Client: How does a small helical binder grip a site where leucine, isoleucine and tyrosine side chains sit among charged and polar ones? The target is a Bet v I/Major latex protein domain-containing protein from Populus.

Target sequence: MTYSKSIETKLNGATPDQFYKIFREQASLLRGICGDIVNDIQLADGTKTWKAAPGNRKWIHYSIAPSGNVMKVKDEVETVDDPTKTISFKVLTGAIRDNIIGFKLEVSDDNIARWTVAYTNVAPDDYLNLLESISKTVDNYYAQLN

Starting 75-residue minibinder: GEEEEEREILSYSGNPFAAARLLIALNRRARRRGDRRGRERVRQILLRLRRRHRDDPIAREFLLSLKEHLFGPSQ

A model of the two together, with the target as the first chain:
């Protein structure tokens, strides 16, 4: 049985296009933008570009507050829908794979970034809070730049 | 003062991501005040960071993206 749960972040600094472009084309920037949360990010399994296209794979290493434990996740882009600013990802490996199987980003023209996590067992509130923190950090980055 | 702030940023120059956060804050302040000299100082420090970290692909891409956002692409 697959369940889902979502978390939303209001965008006050980044435009929907700026926010989406990070995940659509420039995920490598997350190490610089979100360095307290994203400890490392690497292309995986022969993927040669940070552009999100179906089949492209990456590793992300997260630091989980407050413990500082590192969570390593490999994901693969499943779908990209630019008109709706939506990207879905499948979780391939990492300690979370036993419960969390995928996640999806949707960025609305109403300045909302929504992450939806697909899971099989336990509501993934820690992972949702992590994604929310990433969203807020990206938003604040653009608030300082724009 | 400005000399102390520049010294602080340069003390983090081995960590381009930490240095960039301080540099962004200084640039925002200079923009709000119309401080052209302050903006130019930020640009010069960013160039030094880009040179120092040119062999790290992640840092290189990040610092280039930041430069283009703050000062526009090179012609």
């Amino acid at each position: 049985m697959t369940y889902s749960k979502s978390i939303e972040t209001k965008l006050n600094g980044a435009t929907p296009d700026q926010f989406y472009k990070i995940f659509r084309e420039q995920a490598s920037l997350l190490r610089g933008i979100c360095g307290d949360i994203v400890n490392d990010i690497q292309l995986a399994d022969g993927t040669k570009t940070w552009k999100a296209a179906p089949g492209n794979r990456k590793w992300i290493h997260y630091s989980i507050a407050p413990s500082g434990n590192v969570m390593k996740v490999k994901d693969e882009v499943e779908t990209v829908d630019d008109p709706t600013k939506t990207i879905s990802f499948k979780v391939l490996t990492g300690a979370i794979r036993d419960n969390i199987i995928g996640f999806k980003l949707e960025v609305s023209d109403d300045n909302i970034a929504r992450w939806t996590v697909a899971y099989t067992n336990v509501a993934p509130d820690d992972y949702l809070n992590l994604l929310e923190s990433i969203s807020k950090t990206v938003d604040n980055y653009y608030a300082q730049l724009n | 003062g400005e000399e102390e702030e520049e010294r602080e940023i340069l003390s983090y120059s081995g960590n381009p991501f930490a240095a960039a956060r301080l540099l962004i804050a200084l640039n925002r302040r200079a923009r709000r005040r119309g401080d052209r000299r302050g903006r130019e100082r930020v640009r010069q420090i960013l160039l030094r960071l880009r040179r120092r970290h040119r062999d790290d692909p992640i840092a290189r891409e990040f610092l280039l993206s930041l430069k283009e956002h703050l000062f526009g692409p090179s012609q």

Consultant: It has to cover the greasy surface without stranding polar groups away from water. Every structure and outcome here is computed rather than measured, with the effect of each change inferred from a modelled interface.

The site spans two helical stretches of the target, one including Leu29, Arg31 and Gly32, the other Tyr141, Tyr142, Gln144 and Leu145. The binder faces them with its second helix, including Phe17 and Ile24, and its fourth, including Ile58, Phe62, Ser65 and His69. We compare each mutant with the parent, the best design so far.

Client: What does Leu47→Ala + Ser65→His + His69→Leu do?

Consultant: It is predicted to be helpful and becomes the parent. Ser65 touches only the target's Leu29, whereas His65 also reaches Tyr141 and Tyr142 and hydrogen-bonds to Tyr141. A ring with polar nitrogens plausibly suits tyrosines, which also pair a ring with a polar group. Leu69 keeps the old histidine's contacts with Tyr142 and Leu145 and adds Tyr141. Position 47, in the third helix, stays off the interface. The changes share the credit.

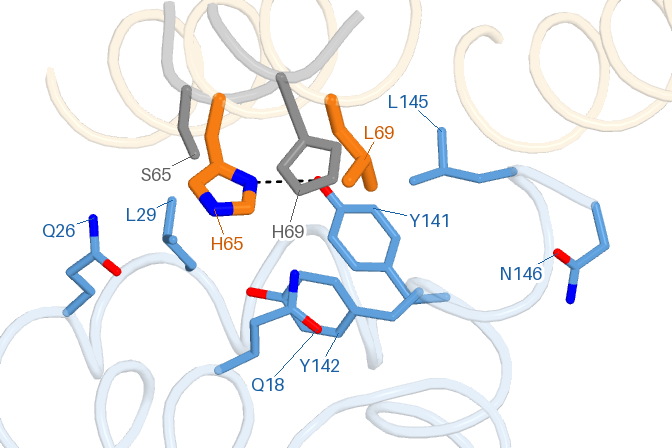
His69→Leu and Ser65→His near the target's Leu29, Tyr141, Tyr142 and Leu145, with old side chains gray, new ones orange and target residues blue. These views use one predicted model apiece and draw its polar contacts as dashes; the text goes by what most predictions agree on, which may be fewer bonds.

Client: And Arg21→Tyr + Phe62→Ala + His65→Leu?

Consultant: Predicted affinity is far lower. In the second helix, Tyr21 trades a salt bridge with the target's Asp36 for contact with Gly32 and Gly35. Ala62 loses the ring that covers the target's Gly32, Ile33 and Tyr141, and Leu65 meets only Gln26. The whole binder shifts, probably because so much packing disappears at once.

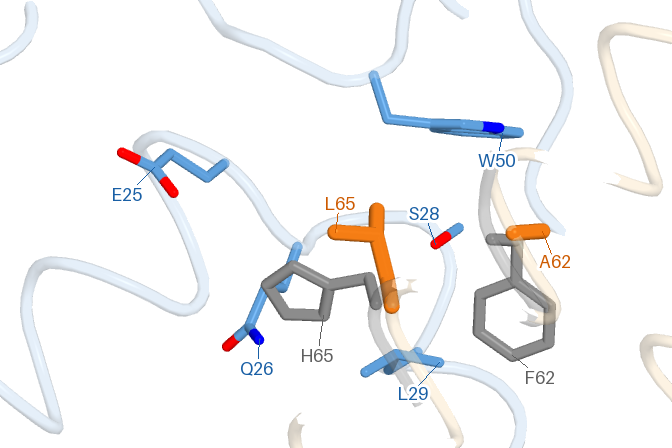
His65→Leu and Phe62→Ala near the target's Gln26, Ser28, Leu29 and Trp50, with the old binder laid onto the new pose.

Client: How does Phe17→Leu + Arg21→His + Arg32→Ala fare?

Consultant: It ranks much lower. Phe17 lies against the target's Arg31 and Gly32, where glycine's lack of a side chain lets a flat ring approach the backbone. Leu17 touches Gly35 instead. His21 loses the Asp36 salt bridge, and the binder's position 32 has no lasting contact either way. Either loss could contribute.

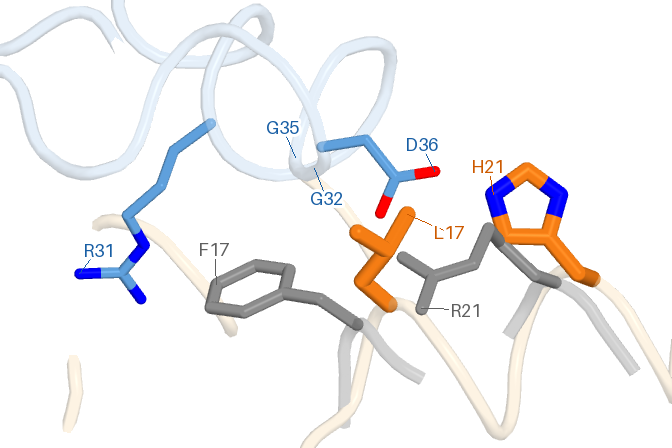
Phe17→Leu and Arg21→His beside the target's Arg31, Gly32, Gly35 and Asp36.

Client: What about Arg28→Ser + His65→Arg?

Consultant: The predicted effect is negative. The binder's position 28, in the second helix, only grazes the target's Gln144 with either side chain. Arg65 retains Leu29 but loses both target tyrosines and the hydrogen bond, making it the likelier cause.

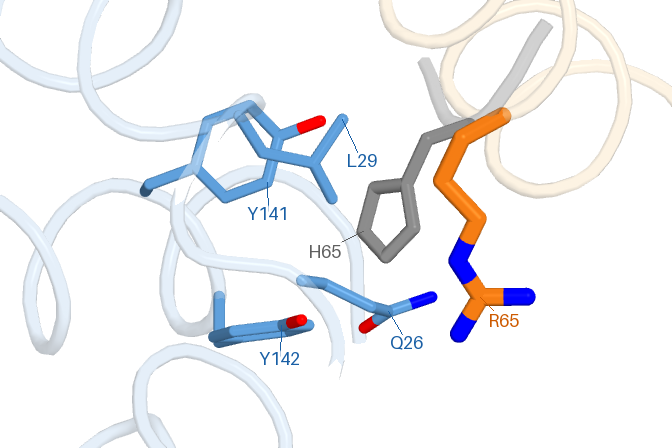
His65→Arg near the target's Gln26, Leu29, Tyr141 and Tyr142.

Client: Suppose we make Phe17→Tyr + Arg28→Lys + Phe62→Val.

Consultant: That is predicted to be very harmful. No reliable binding arrangement emerges, so there are no new contacts to read. Valine may be too short to replace Phe62 across the target's Gly32, Ile33 and Tyr141, but this mutant cannot separate the changes.

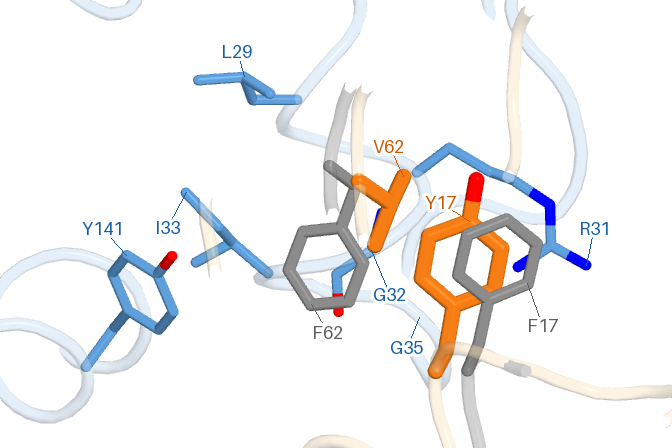
Phe62→Val and Phe17→Tyr laid onto the earlier design's pose, near the target's Arg31, Gly32, Ile33 and Tyr141.

Client: How about Arg28→Tyr + Ile58→Asp?

Consultant: This mutant ranks far below the parent. Tyr28 settles against the target's Gln144. Asp58 forms a salt bridge with the target's Arg31 but gives up isoleucine's packing against that arginine and Trp50. The charge pair may not repay the lost nonpolar contact and the cost of pulling water off a carboxylate, though Tyr28 could share the blame.

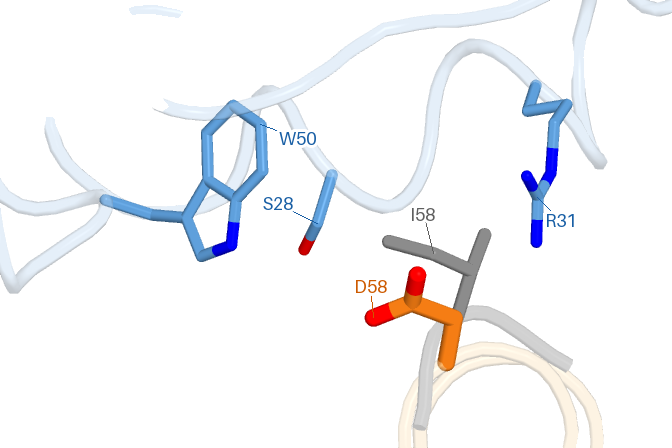
Ile58→Asp beside the target's Ser28, Arg31 and Trp50.

Client: What happens with Phe17→Tyr + Leu69→Gln?

Consultant: Predicted affinity is higher, and both changes pass into the new parent. Tyr17 preserves the ring contact with the target's Arg31 and Gly32. Gln69 leaves the target's tyrosines and keeps only Leu145, while the binder's Ile24 picks up Leu145 and Phe62 picks up Leu29. The helices may seat better, but neither change is isolated. Tyr17 is evidently tolerated, which points to Val62 or Lys28 in the earlier mutant containing it.

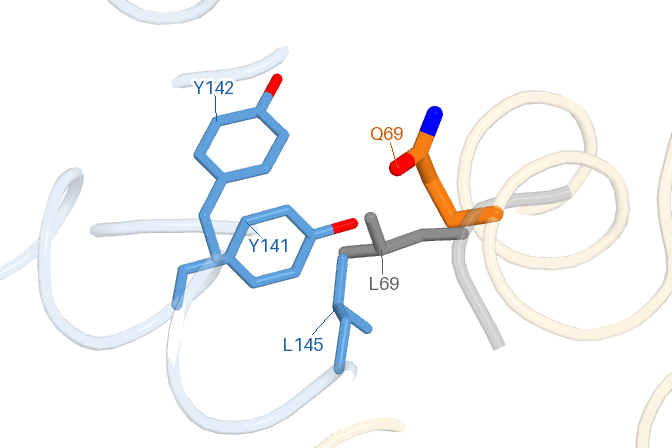
Leu69→Gln near the target's Tyr141, Tyr142 and Leu145.

Client: And Glu8→Ala + Lys67→Arg?

Consultant: The pair is predicted to be harmless, with no gain, so the parent stays. Neither position, in the first and fourth helices respectively, holds a contact with the target before or after.

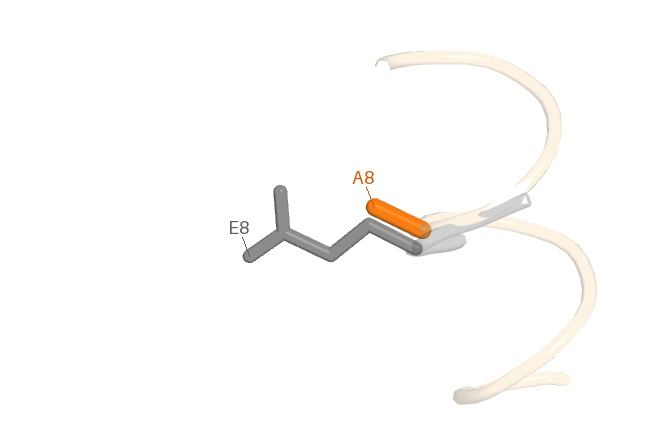
Glu8→Ala, with no target residue close enough to draw.

Client: Where does Arg28→Lys + His65→Ser land?

Consultant: Its predicted effect is strongly negative. Lys28 merely brushes the target's Ala143, Gln144 and Asn146. Ser65 keeps Leu29 but loses both packing and hydrogen bonding with Tyr141, probably for lack of reach. New polar links from the binder's Tyr17 and Asp56 to the target's Arg31 do not compensate.

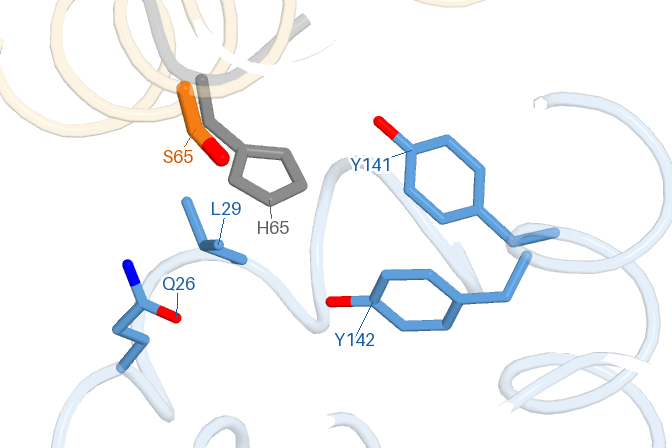
His65→Ser near the target's Gln26, Leu29, Tyr141 and Tyr142.

Client: What of Arg21→His + Arg28→Ser?

Consultant: It ranks about level with the parent, which we keep. Arg21 hardly reaches the target's Asp36 in this parent, and His21 hydrogen-bonds to the backbone of Gly32 instead. Ser28 still just grazes Gln144. This tolerance suggests that Leu17 and Arg65 drive the earlier losses involving these changes, although the parent differs.

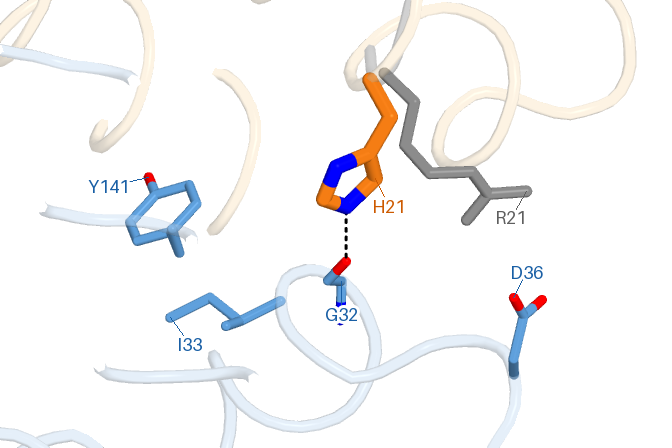
Arg21→His beside the target's Gly32, Ile33, Asp36 and Tyr141.

Client: Take Ile24→Leu + Arg32→His + His65→Gln.

Consultant: Predicted affinity is lower. Leu24 keeps the target's Tyr141 but loses Gln144 and Leu145, so branching may matter there. Gln65 stays on Leu29 and hydrogen-bonds to Gln26, abandoning Tyr141. The binder's Gln69 takes up a hydrogen bond to that tyrosine without rescuing the mutant, and its position 32 remains out of contact.

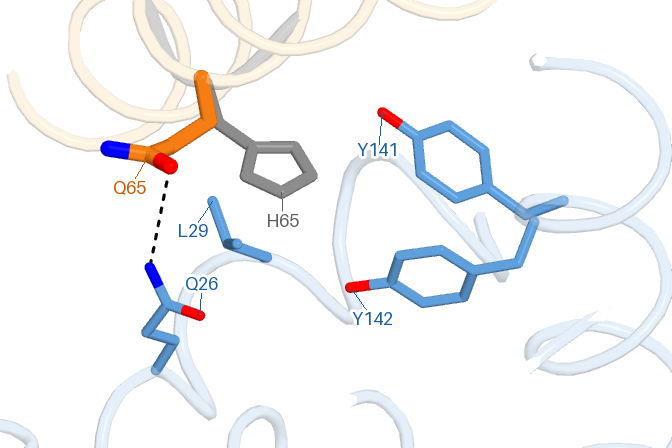
His65→Gln near the target's Gln26, Leu29, Tyr141 and Tyr142.

Client: How is Arg21→Val + His65→Arg?

Consultant: It ranks far lower, and the modelled binder finds no convincing placement. Removing His65 from the target's Leu29 and Tyr141 fits the earlier losses, but Val21 may add to the damage, and there are no contacts to settle it.

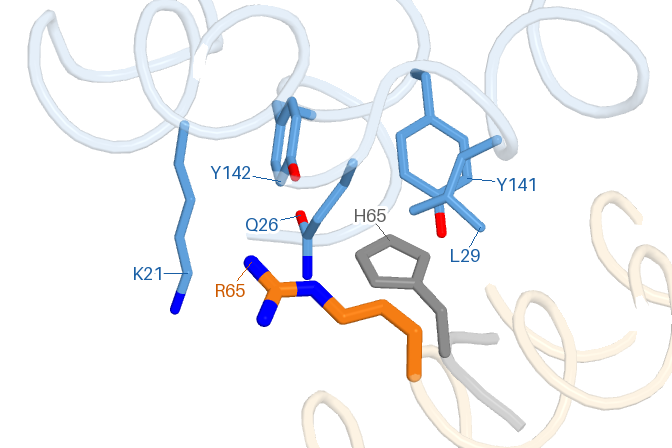
His65→Arg with the target's Lys21, Gln26, Leu29, Tyr141 and Tyr142.

Client: And Leu10→Arg + Arg29→Ser + Phe62→Tyr?

Consultant: Predicted affinity is essentially unchanged, so nothing carries forward. The binder's positions 10 and 29, in the first and second helices, lie off the interface. Tyr62 loses the target's Tyr141 but still covers Leu29, Gly32 and Ile33. Keeping a ring appears to preserve what alanine and valine cannot.

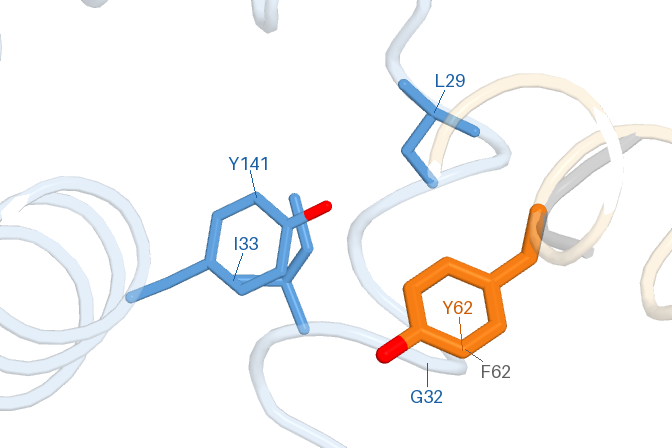
Phe62→Tyr beside the target's Leu29, Gly32, Ile33 and Tyr141.

Client: What does Asn15→Asp + Ala18→Lys + Lys67→Arg give?

Consultant: The predicted effect is neutral, and the parent stands. Position 15 is in a binder loop and 18 in the second helix. Like 67, they make no sustained target contact, so the new charges have no evident partner across the interface.

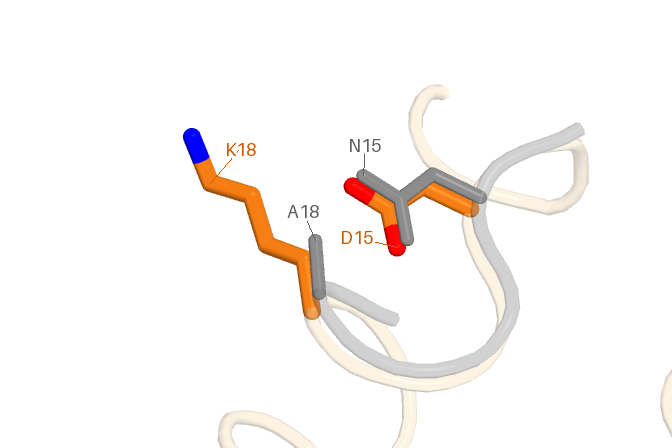
Asn15→Asp and Ala18→Lys, with no target residue near enough to draw.

Client: Consider His65→Ile + Gln69→Trp.

Consultant: That is predicted to be severely harmful. Trp69 spreads from the target's Leu145 onto Ile22, Leu29, Tyr141 and Tyr142. However, Ile65 holds only Leu29, with no way to hydrogen-bond to Tyr141, and the binder's Phe62 loses Ile33. The bulky indole may disturb its neighbors or simply fail to offset losing histidine.

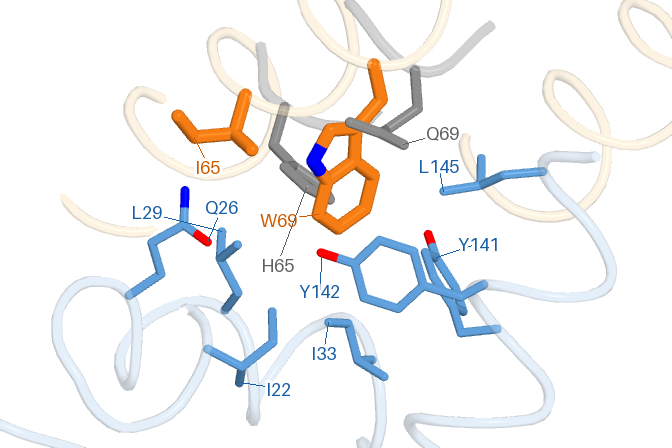
Gln69→Trp and His65→Ile among the target's Ile22, Leu29, Tyr141, Tyr142 and Leu145.

Client: What about Arg31→Met + Glu61→Leu + Leu70→Phe?

Consultant: The set is predicted to be harmless but no improvement, and is not kept. In the second helix, the binder's Met31 gives up arginine's hydrogen bonds to the backbone of the target's Leu145 and Asn146. In the fourth, Leu61 skims the target's Ser28, Leu29 and Trp50, while Phe70 sits more firmly on Leu145. Either those bonds are worth little or the added packing balances their loss.

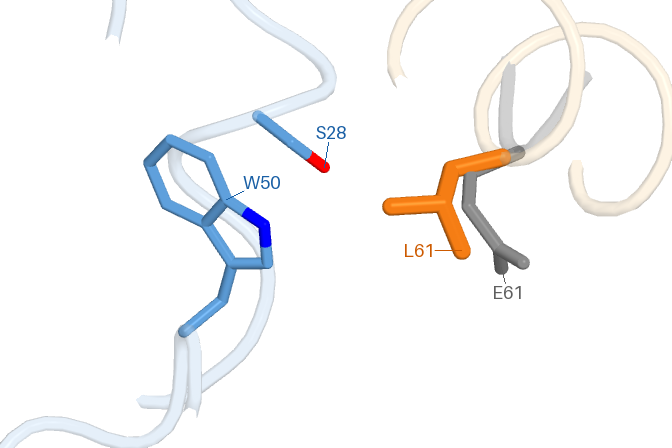
Glu61→Leu near the target's Ser28 and Trp50.

Client: And Phe62→Tyr + Leu66→Asn?

Consultant: It ranks about the same, leaving the parent in place. Tyr62 retains the target's Gly32 and Ile33 but loses Leu29 and Tyr141. In the same helix, Asn66 replaces a glancing leucine contact with a hydrogen bond to Tyr141, while His65 moves its own bond to Tyr142. The polar partners seem able to rearrange at little cost.

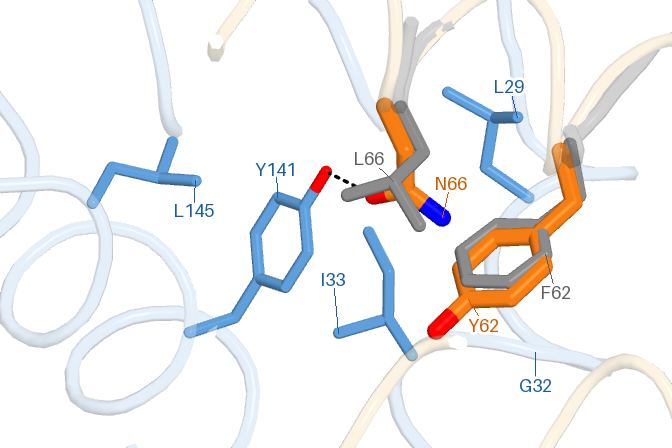
Phe62→Tyr and Leu66→Asn near the target's Leu29, Gly32, Ile33, Tyr141 and Leu145.

Client: Which design comes out best overall?

Consultant: The one carrying Phe17→Tyr + Leu47→Ala + Ser65→His + His69→Gln relative to the start. It ranks higher than the starting design, and its interface is predicted with confidence.

Final sequence: GEEEEEREILSYSGNPYAAARLLIALNRRARRRGDRRGRERVRQILARLRRRHRDDPIAREFLLHLKEQLFGPSQ

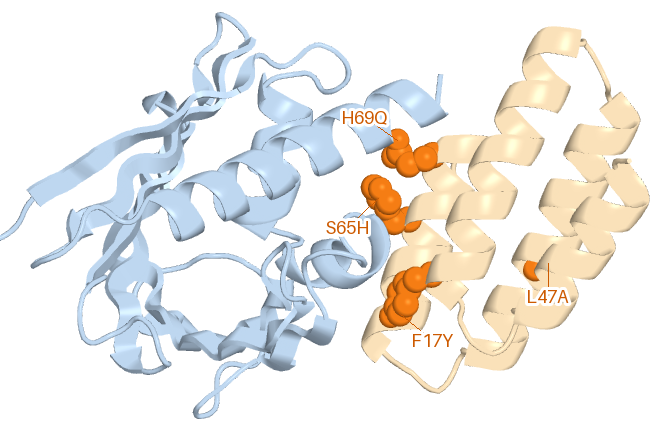
The whole final complex, with the target pale blue, the binder pale orange and side chains that differ from the start as orange spheres.

Client: So what does this target want from a binder?

Consultant: The predictions favor aromatic rings at binder positions 17 and 62, the first over the target's Arg31 and Gly32, the second over Leu29, Gly32 and Ile33. They favor histidine at 65, packing against Leu29 and Tyr141 and hydrogen-bonding to a target tyrosine. Every mutant that replaces it ranks lower, though each carries other changes too.

Around these, they favor isoleucine at 24 against the target's Tyr141, Gln144 and Leu145, isoleucine at 58 against Arg31 and Trp50, and glutamine at 69 beside Leu145. The binder's Arg21, Arg28 and Arg31 look more negotiable, and changes away from the interface offer no evident gain.

They argue against shrinking the rings at 17 or 62, trading the packing at 58 for a salt bridge, or giving up His65, even when a neighbor adds contacts in exchange.